Minibinder mutations against a DUF3224 family protein

The target was a DUF3224 family protein from Actinomycetota, or possibly one domain of it. Its binding site lay across several strands and the neighbouring loops, and a 72-residue minibinder met it with two helices and an N-terminal loop. All structures and outcomes described here were computed from models of the interface, and none was measured.

Target sequence: MLGDQVGEVTGQAISTRVLGDIGLGPRTEITHHQVGTLCGVQIDSTVTYVGTMRPNGTLAGEGTGFVVTASGQTATFRGTGVGRFTGPGTVSWRGAVFYETSGEELSRLNGIALAFEYTVHDGKSEGKQFEWK

Starting binder sequence: MGSFSFFKNAISGDLTDEEIDAVIRSLMQLYKNADDNPYFKEFIADLVEGLYDSGDKEKKEIVKEVVKEFSQ

Predicted structure:
């Protein structure tokens, strides 16, 4: 089911915006800057995601971003998930993320699906990514 | 205790008065219906407070009026 852990990051929110109501529920747009490892290499990551508040008390999330490796190679990613309110100031996310890259360092990520676990507490984020086999 | 305090910097400047009114009404309806989900209620309350704090005079008044309307 879930295979090896391929990534681990920590970070924090650097921007928060409320978006206009388009009839789907209230929405927040949040950008995080994160650091950590991906495929054994050190990375810097920036993600922006929109969380839509659902009537059942969860968040529906969609986001995009990019990573930069220590050597300067890049990858882009997109993801979707569900956020649950699991404690004081805490949202716990589960979902899928998909990377694209032309560089060699992260090339194993092309064409595979990753499952992510991502927790945000008071604007600080921690995330792990696993190959979904 | 932990909270969603980073919403204190929530930016409402891109929203019109009409959009703020709609957003706050949606948030208050969700708040009212979330009695058995205290962390979701905390999330909503902090967001409403952040929108109030970041809003101009007109938006602050809109937030106050809508919150008052739902406080029954």
């Amino acid at each position: 089911m879930l295979g090896d852990q391929v990534g681990e990051v920590t970070g924090q929110a650097i921007s928060t915006r409320v978006l206009g109501d388009i009839g789907l529920g209230p929405r927040t747009e949040i950008t995080h800057h994160q650091v950590g490892t991906l495929c054994g290499v050190q990375i810097d990551s920036t993600v922006t995601y929109v969380g839509t508040m659902r009537p059942n008390g969860t968040l529906a999330g969609e986001g995009t971003g990019f990573v930069v490796t220590a050597s300067g190679q890049t990858a882009t990613f997109r993801g979707t998930g569900v956020g649950r309110f699991t404690g004081p100031g805490t949202v716990s996310w589960r979902g899928a993320v998909f990377y694209e890259t032309s560089g060699e360092e992260l090339s194993r990520l092309n064409g595979i699906a990753l499952a992510f676990e991502y927790t945000v507490h008071d604007g600080k984020s921690e995330g792990k990514q696993f190959e979904w086999k | 205790m932990g909270s969603f305090s980073f919403f204190k910097n929530a930016i409402s400047g891109d929203l019109t008065d009409e959009e703020i009114d709609a957003v706050i009404r949606s948030l208050m309806q969700l708040y009212k219906n979330a009695d058995d989900n205290p962390y979701f209620k905390e999330f909503i309350a902090d967001l409403v407070e952040g929108l109030y704090d970041s809003g101009d005079k007109e938006k602050k008044e809109i937030v106050k009026e809508v919150v008052k309307e739902f406080s029954q």

Each mutant was made from, and compared with, the working design, meaning the best binder up to that point. The first had phenylalanine in place of Leu27, threonine in place of Asn37 and methionine in place of Phe40. Leu27, in helix 1, had rested on target Pro26 and Met53, while Asn37, in a loop, had grazed target Gly57 and Phe85. Phe40, in helix 2, had covered target Met53, Gly57 and Phe85. Predicted affinity fell. Phe27 additionally reached target Val18, which binder Leu15 stopped touching. Met40 kept the old partners, and Thr37 only brushed target Gly57. The larger ring at position 27 may have crowded its surroundings, though it was never tested alone.

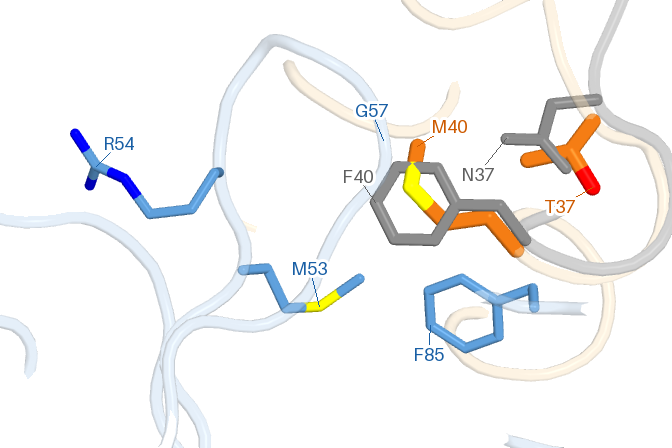
Methionine in place of Phe40 and threonine in place of Asn37 near target Met53, Gly57 and Phe85, with old side chains gray, new ones orange and target residues blue. Only one of the repeated predictions is pictured each time, with dashes for its possible hydrogen bonds; the discussion ignores those that don't recur across predictions.

Alanine was then tried in place of Phe43, a helix 2 residue whose ring lay against target Met53, Leu59 and Phe85. The predicted loss was large. The mutant could not be placed reliably on the target, so its contacts were unknown. A methyl group probably left too much of this hydrophobic patch unfilled.

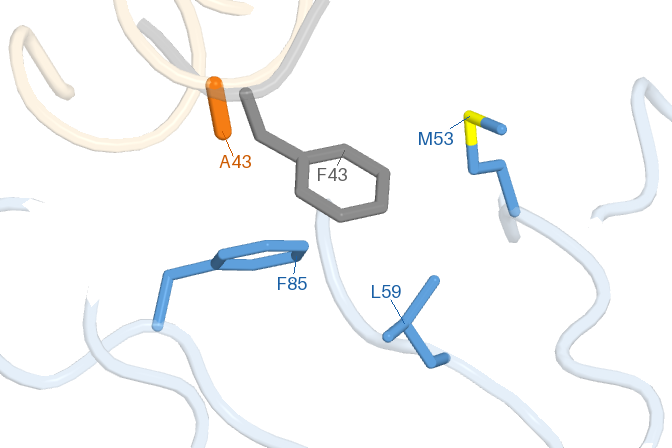
Alanine in place of Phe43, overlaid on the earlier design's pose beside target Met53, Leu59 and Phe85.

Another mutant had lysine in place of Ile11, a loop residue whose backbone hydrogen-bonded to that of target Thr16. The modelled interaction got stronger, and this became the working design. Lys11 made only slight contact with target Thr16, Arg17 and Val18, but binder Phe7, Glu19 and Val23 now reached target Ile30, Gly20 and Ile22, respectively. The lysine's own contacts did not explain the gain, which may have come from a shift in how the binder sat.

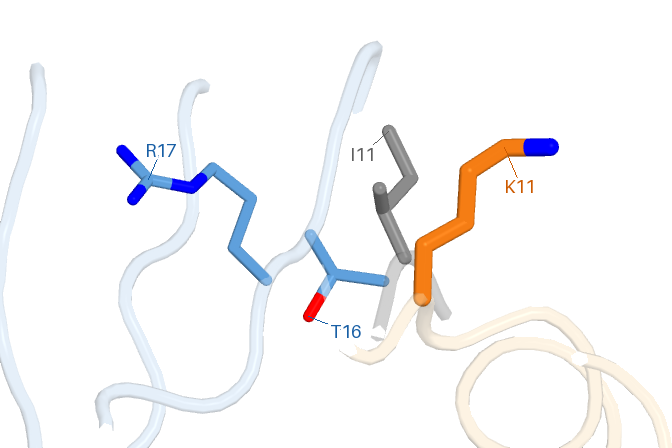
Lysine in place of Ile11, beside target Thr16 and Arg17.

Arginine in place of Ser3 was combined with tyrosine in place of both Phe4 and Phe43. On the target, Ser3 had touched Pro88, Phe4 had met Phe85, Gly89 and Thr90, and Phe43 had met Met53 and Phe85. The combination was predicted to destabilize the complex and was dropped. Tyr43 added target Leu59 and Val91, but Tyr4 kept only target Gly89 and Arg3 hardly engaged. Binder Ser5 also lost a hydrogen bond to target Asp122, and binder Phe6 left target Ala13 and Ser15. A looser N-terminal loop may have outweighed the broader helix contact.

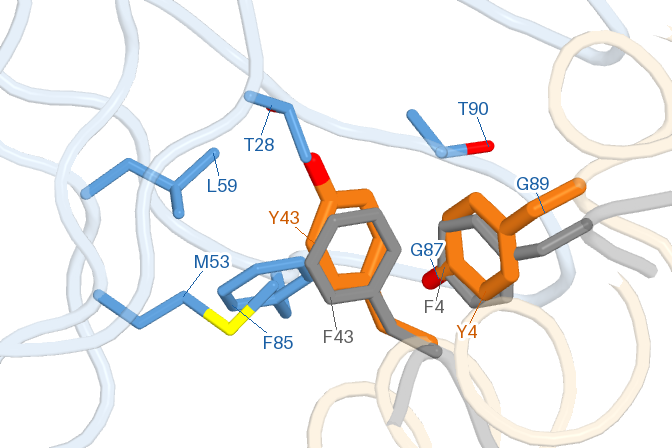
Tyrosine in place of Phe43 and of Phe4, with target Met53, Leu59, Phe85, Gly89 and Thr90.

The next mutant again had arginine in place of Ser3 and tyrosine in place of Phe4, now with glutamate in place of Phe6. Phe6 had lain over target Ala13, Ser15, Thr16 and Gly123, with its backbone hydrogen-bonded to target Asp122. Predicted affinity stayed about level, and the working design stood. Glu6 hydrogen-bonded to the backbone of target Gly123 and, through its own backbone, to target Thr16. Tyr4 bonded to the backbone of target Gly87, while Arg3 stayed peripheral. Binder Leu30 and Phe40 both left target Met53, which may have offset the new polar contacts.

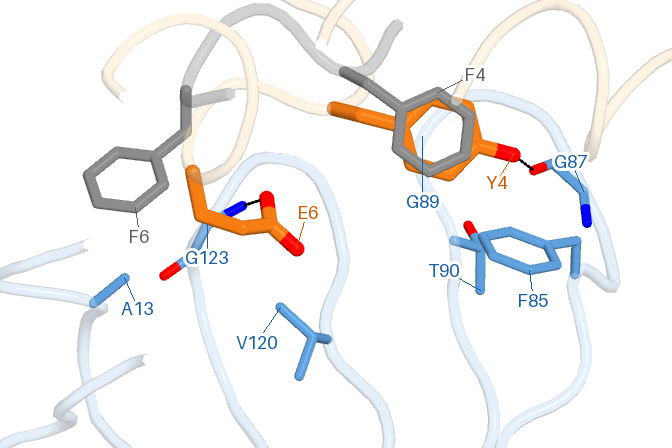
Tyrosine in place of Phe4 and glutamate in place of Phe6, with target Phe85, Gly87, Thr90 and Gly123.

Tyrosine in place of Phe4, glutamate in place of Phe6 and tyrosine in place of Phe43 were then tried together, replacing the rings that lay by target Gly89, Gly123 and Met53, respectively. The result was a predicted gain, and all three were carried forward. Tyr4 hydrogen-bonded to the backbone of target Thr90, Glu6 bonded to target Thr16 and Gly123, and Tyr43 spanned target Met53, Leu59, Phe85 and Val91. Binder Lys11 also paired its backbone with that of target Thr16. Polar loop contacts and broader helix packing seemed to work together here, although leaving Ser3 intact may also have mattered. No single mutation could be credited.

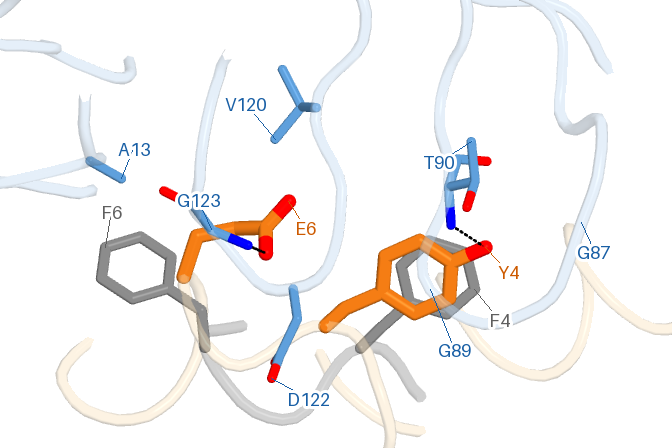
Glutamate in place of Phe6 and tyrosine in place of Phe4, with target Gly89, Thr90, Asp122 and Gly123.

Next came glutamine in place of Ala10, tyrosine in place of Leu15 and asparagine in place of Tyr39. In the loop, Ala10 had touched target Thr16, and Leu15 target Val18 and Leu19. Tyr39, in helix 2, had stretched along the target from Phe85 to Pro88. The modelled interaction got weaker. Gln10 still met target Thr16 and Tyr15 hydrogen-bonded to the backbone of target Val18, but Asn39 reached only target Gly87. The salt bridge between binder Asp14 and target Arg17 also disappeared. Either that break or the poor coverage by a small polar residue at position 39 could have contributed.

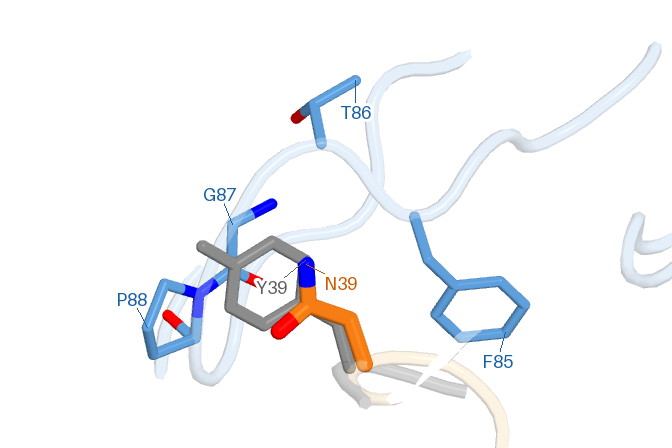
Asparagine in place of Tyr39, beside target Phe85, Thr86, Gly87 and Pro88.

Valine in place of Ala10, which sat against target Thr16, was tested alone. It was predicted to stabilize the complex and joined the working design. Val10 only skimmed target Thr16 and Val18, but its neighbour Lys11 gained a hydrogen bond to target Ser15 and contact with target Arg17. Some contacts were lost, including the bond from binder Tyr4 to target Thr90. Beta-branched residues favor an extended backbone, so valine may have helped the loop lie along the target strand.

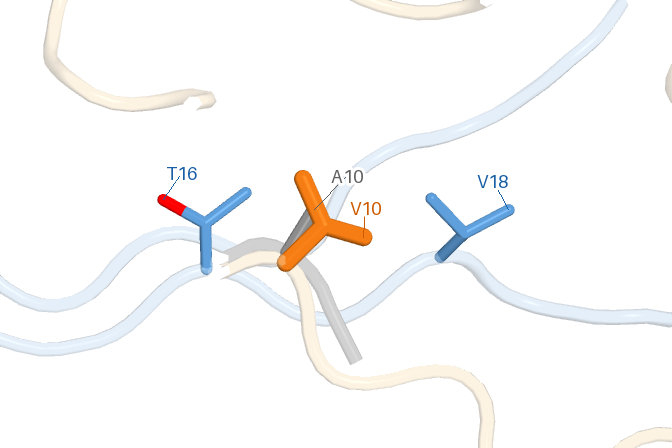
Valine in place of Ala10, beside target Thr16 and Val18.

Tyrosine was put in place of Lys11, which by then bonded to target Ser15, leaned on target Arg17 and paired its backbone with target Thr16 and Val18. There was no clear predicted gain or loss, so lysine stayed. Tyr11 kept everything except the bond to target Ser15, suggesting that the backbone did most of the work here.

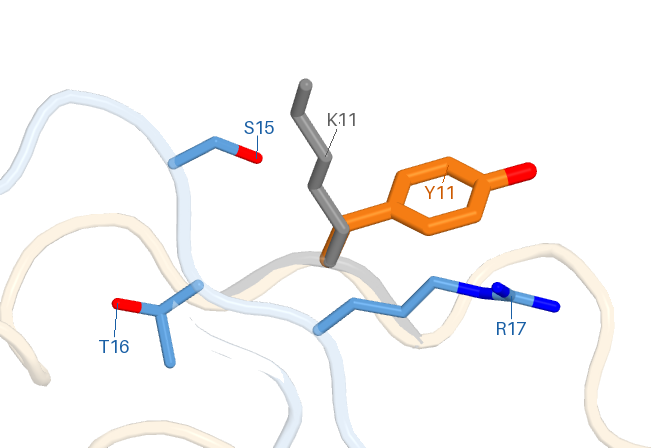
Tyrosine in place of Lys11, beside target Ser15, Thr16 and Arg17.

Leucine in place of Tyr39 changed the side chain lying along target Phe85, Thr86, Gly87 and Pro88. Predicted affinity hardly moved, and tyrosine was retained. Leucine covered the same stretch, so hydrophobic bulk appeared sufficient without a ring or a hydroxyl.

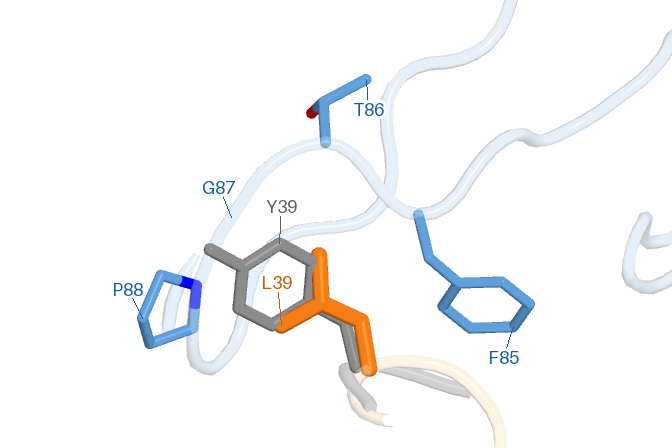
Leucine in place of Tyr39, beside target Phe85, Thr86, Gly87 and Pro88.

In helix 1, methionine was tried in place of Ala22, which only just reached target Ile22. The modelled interaction was about as strong as before, and the mutation was not kept. Met22 made fuller contact with that isoleucine, but extra packing at this spot apparently added little.

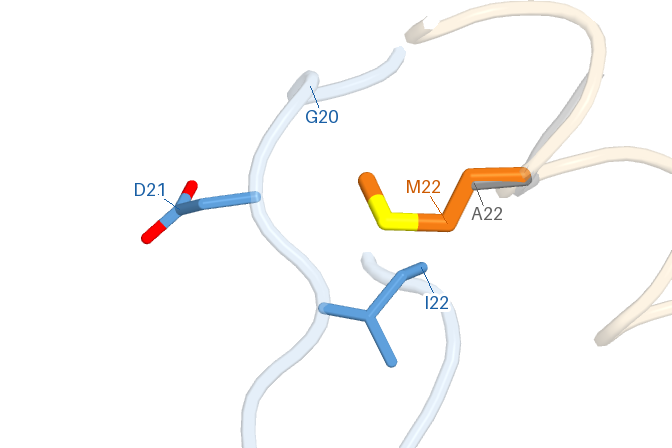
Methionine in place of binder Ala22, beside target Gly20, Asp21 and Ile22.

A further mutant had lysine in place of Ser3, arginine in place of Ser5 and isoleucine in place of Phe7. Ser3 had grazed target Pro88, Gly89 and Asp122, Ser5 had held target Asp122 through backbone and side-chain hydrogen bonds, and Phe7 had rested on target Thr16. Together they gave a predicted loss. Arg5 formed a salt bridge with target Asp122, but the serine's hydrogen bonds were gone, and Lys3 and Ile7 touched the target only lightly. A flexible charge pair may have been a poor substitute for close hydrogen bonding, though removing the Phe7 ring could also have been responsible.

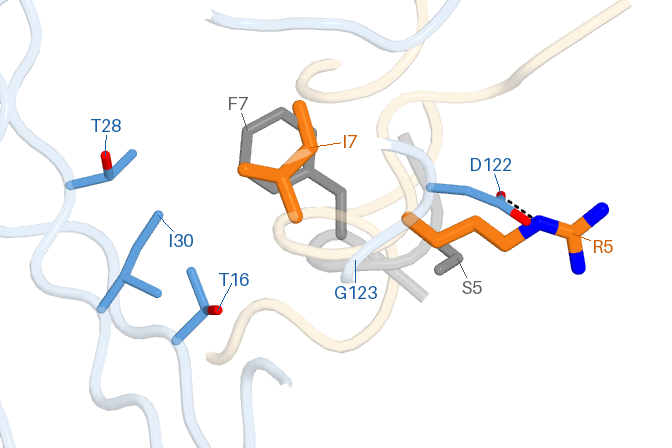
Arginine in place of Ser5 and isoleucine in place of Phe7, with target Thr16, Ile30 and Asp122.

Glutamine was tested in place of Glu6, which hydrogen-bonded to target Thr16 and Gly123. Predicted affinity fell, and glutamate stayed. Gln6 lay against target Gly89 instead, and the loop rearranged. Binder Lys8 and Asn9 bonded to the backbones of target Thr16 and Ile14, while binder Tyr4 left target Gly89 and Thr90 and binder Ser5 lost its backbone bond to target Asp122. Since the two side chains are similar in size, the carboxylate probably helped position the loop by accepting a hydrogen bond from the target backbone.

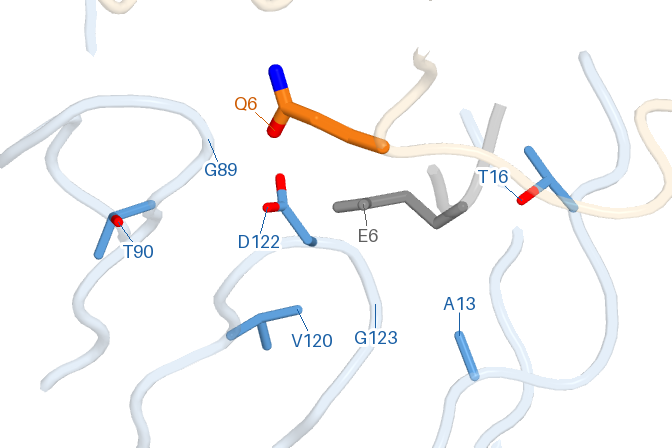
Glutamine in place of Glu6, with target Thr16, Gly89, Asp122 and Gly123.

Methionine in place of Phe40, over target Met53, Gly57 and Phe85, was now examined alone. The predicted stability of the complex was essentially unchanged, and phenylalanine was kept. Met40 reached the same residues, so a flexible hydrophobic chain seemed able to stand in for the ring. This hinted that the first mutant's loss involved position 27 or 37, although the surrounding sequence had since changed.

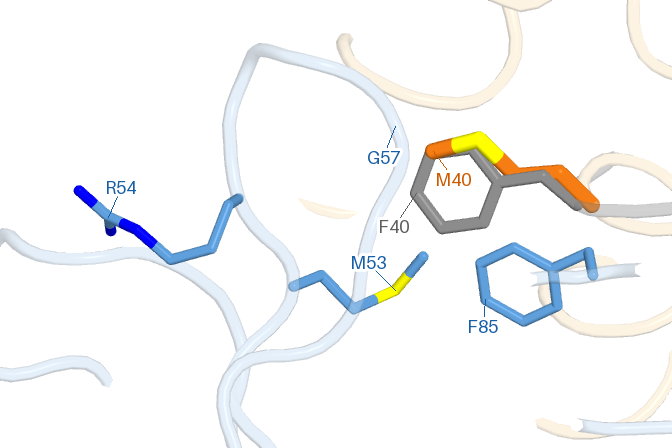
Methionine in place of Phe40, beside target Met53, Arg54, Gly57 and Phe85.

Alanine in place of Ser26 removed a hydroxyl from a helix 1 residue touching target Ile22 and Pro26. Predicted affinity held steady, and serine remained. Ala26 kept the same contacts, so the hydroxyl seemed dispensable.

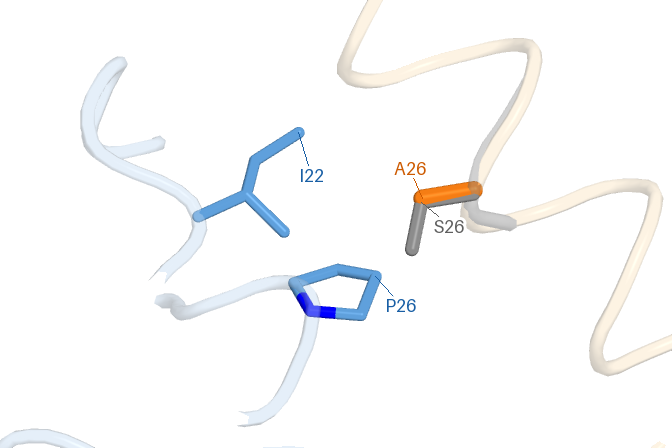
Alanine in place of binder Ser26, beside target Ile22 and Pro26.

Isoleucine in place of Lys11 restored the starting residue opposite the target strand from Ser15 to Val18. The modelled interaction got neither clearly stronger nor weaker, and lysine was retained. Ile11 lost the bond to target Ser15 but kept the backbone pairing and the contact with target Arg17. Lysine's earlier advantage apparently depended on context and faded once the nearby loop residues had changed.

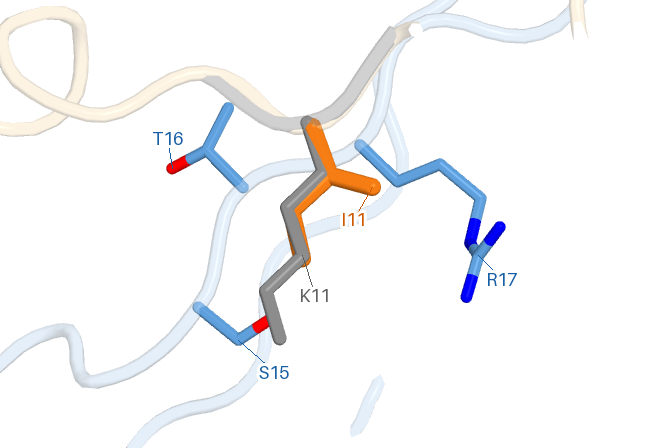
Isoleucine in place of Lys11, beside target Ser15, Thr16 and Arg17.

The best design overall had tyrosine in place of Phe4, glutamate in place of Phe6, valine in place of Ala10, lysine in place of Ile11 and tyrosine in place of Phe43. Its predicted gain over the start was large, and its interface was modelled with confidence.

Final binder sequence: MGSYSEFKNVKSGDLTDEEIDAVIRSLMQLYKNADDNPYFKEYIADLVEGLYDSGDKEKKEIVKEVVKEFSQ

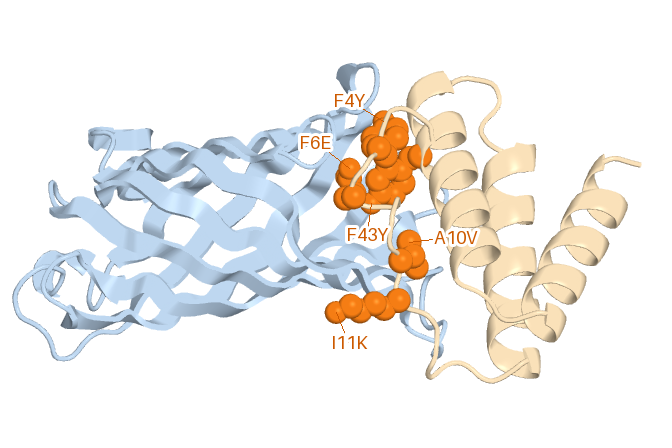
The whole final complex, with the target pale blue, the binder pale orange and the side chains that differ from the start as orange spheres.

Taken together, the predictions favored large, mostly hydrophobic side chains on helix 2, covering the target patch around Met53, Leu59 and Phe85. Binder position 43 was served by phenylalanine or tyrosine, position 40 by phenylalanine or methionine, and position 39 by tyrosine or leucine. On helix 1, Leu27 and Leu30 covered target Pro26 and Met53, while the mutations at binder positions 22 and 26 made little difference.

In the binder loop, the predictions favored Ser5 and Glu6 hydrogen-bonded to target Asp122 and Gly123, flanked by aromatic residues at positions 4 and 7, and valine at position 10. Position 11 accepted varied side chains once its backbone was paired with target Thr16 and Val18, and binder Asp14 supplied a salt bridge to target Arg17. The clearest things to avoid were cutting position 43 down to alanine and exchanging the Glu6 carboxylate for an amide. Long basic residues at positions 3 and 5 and a small polar residue at position 39 also looked unpromising, though they were seen only alongside other mutations.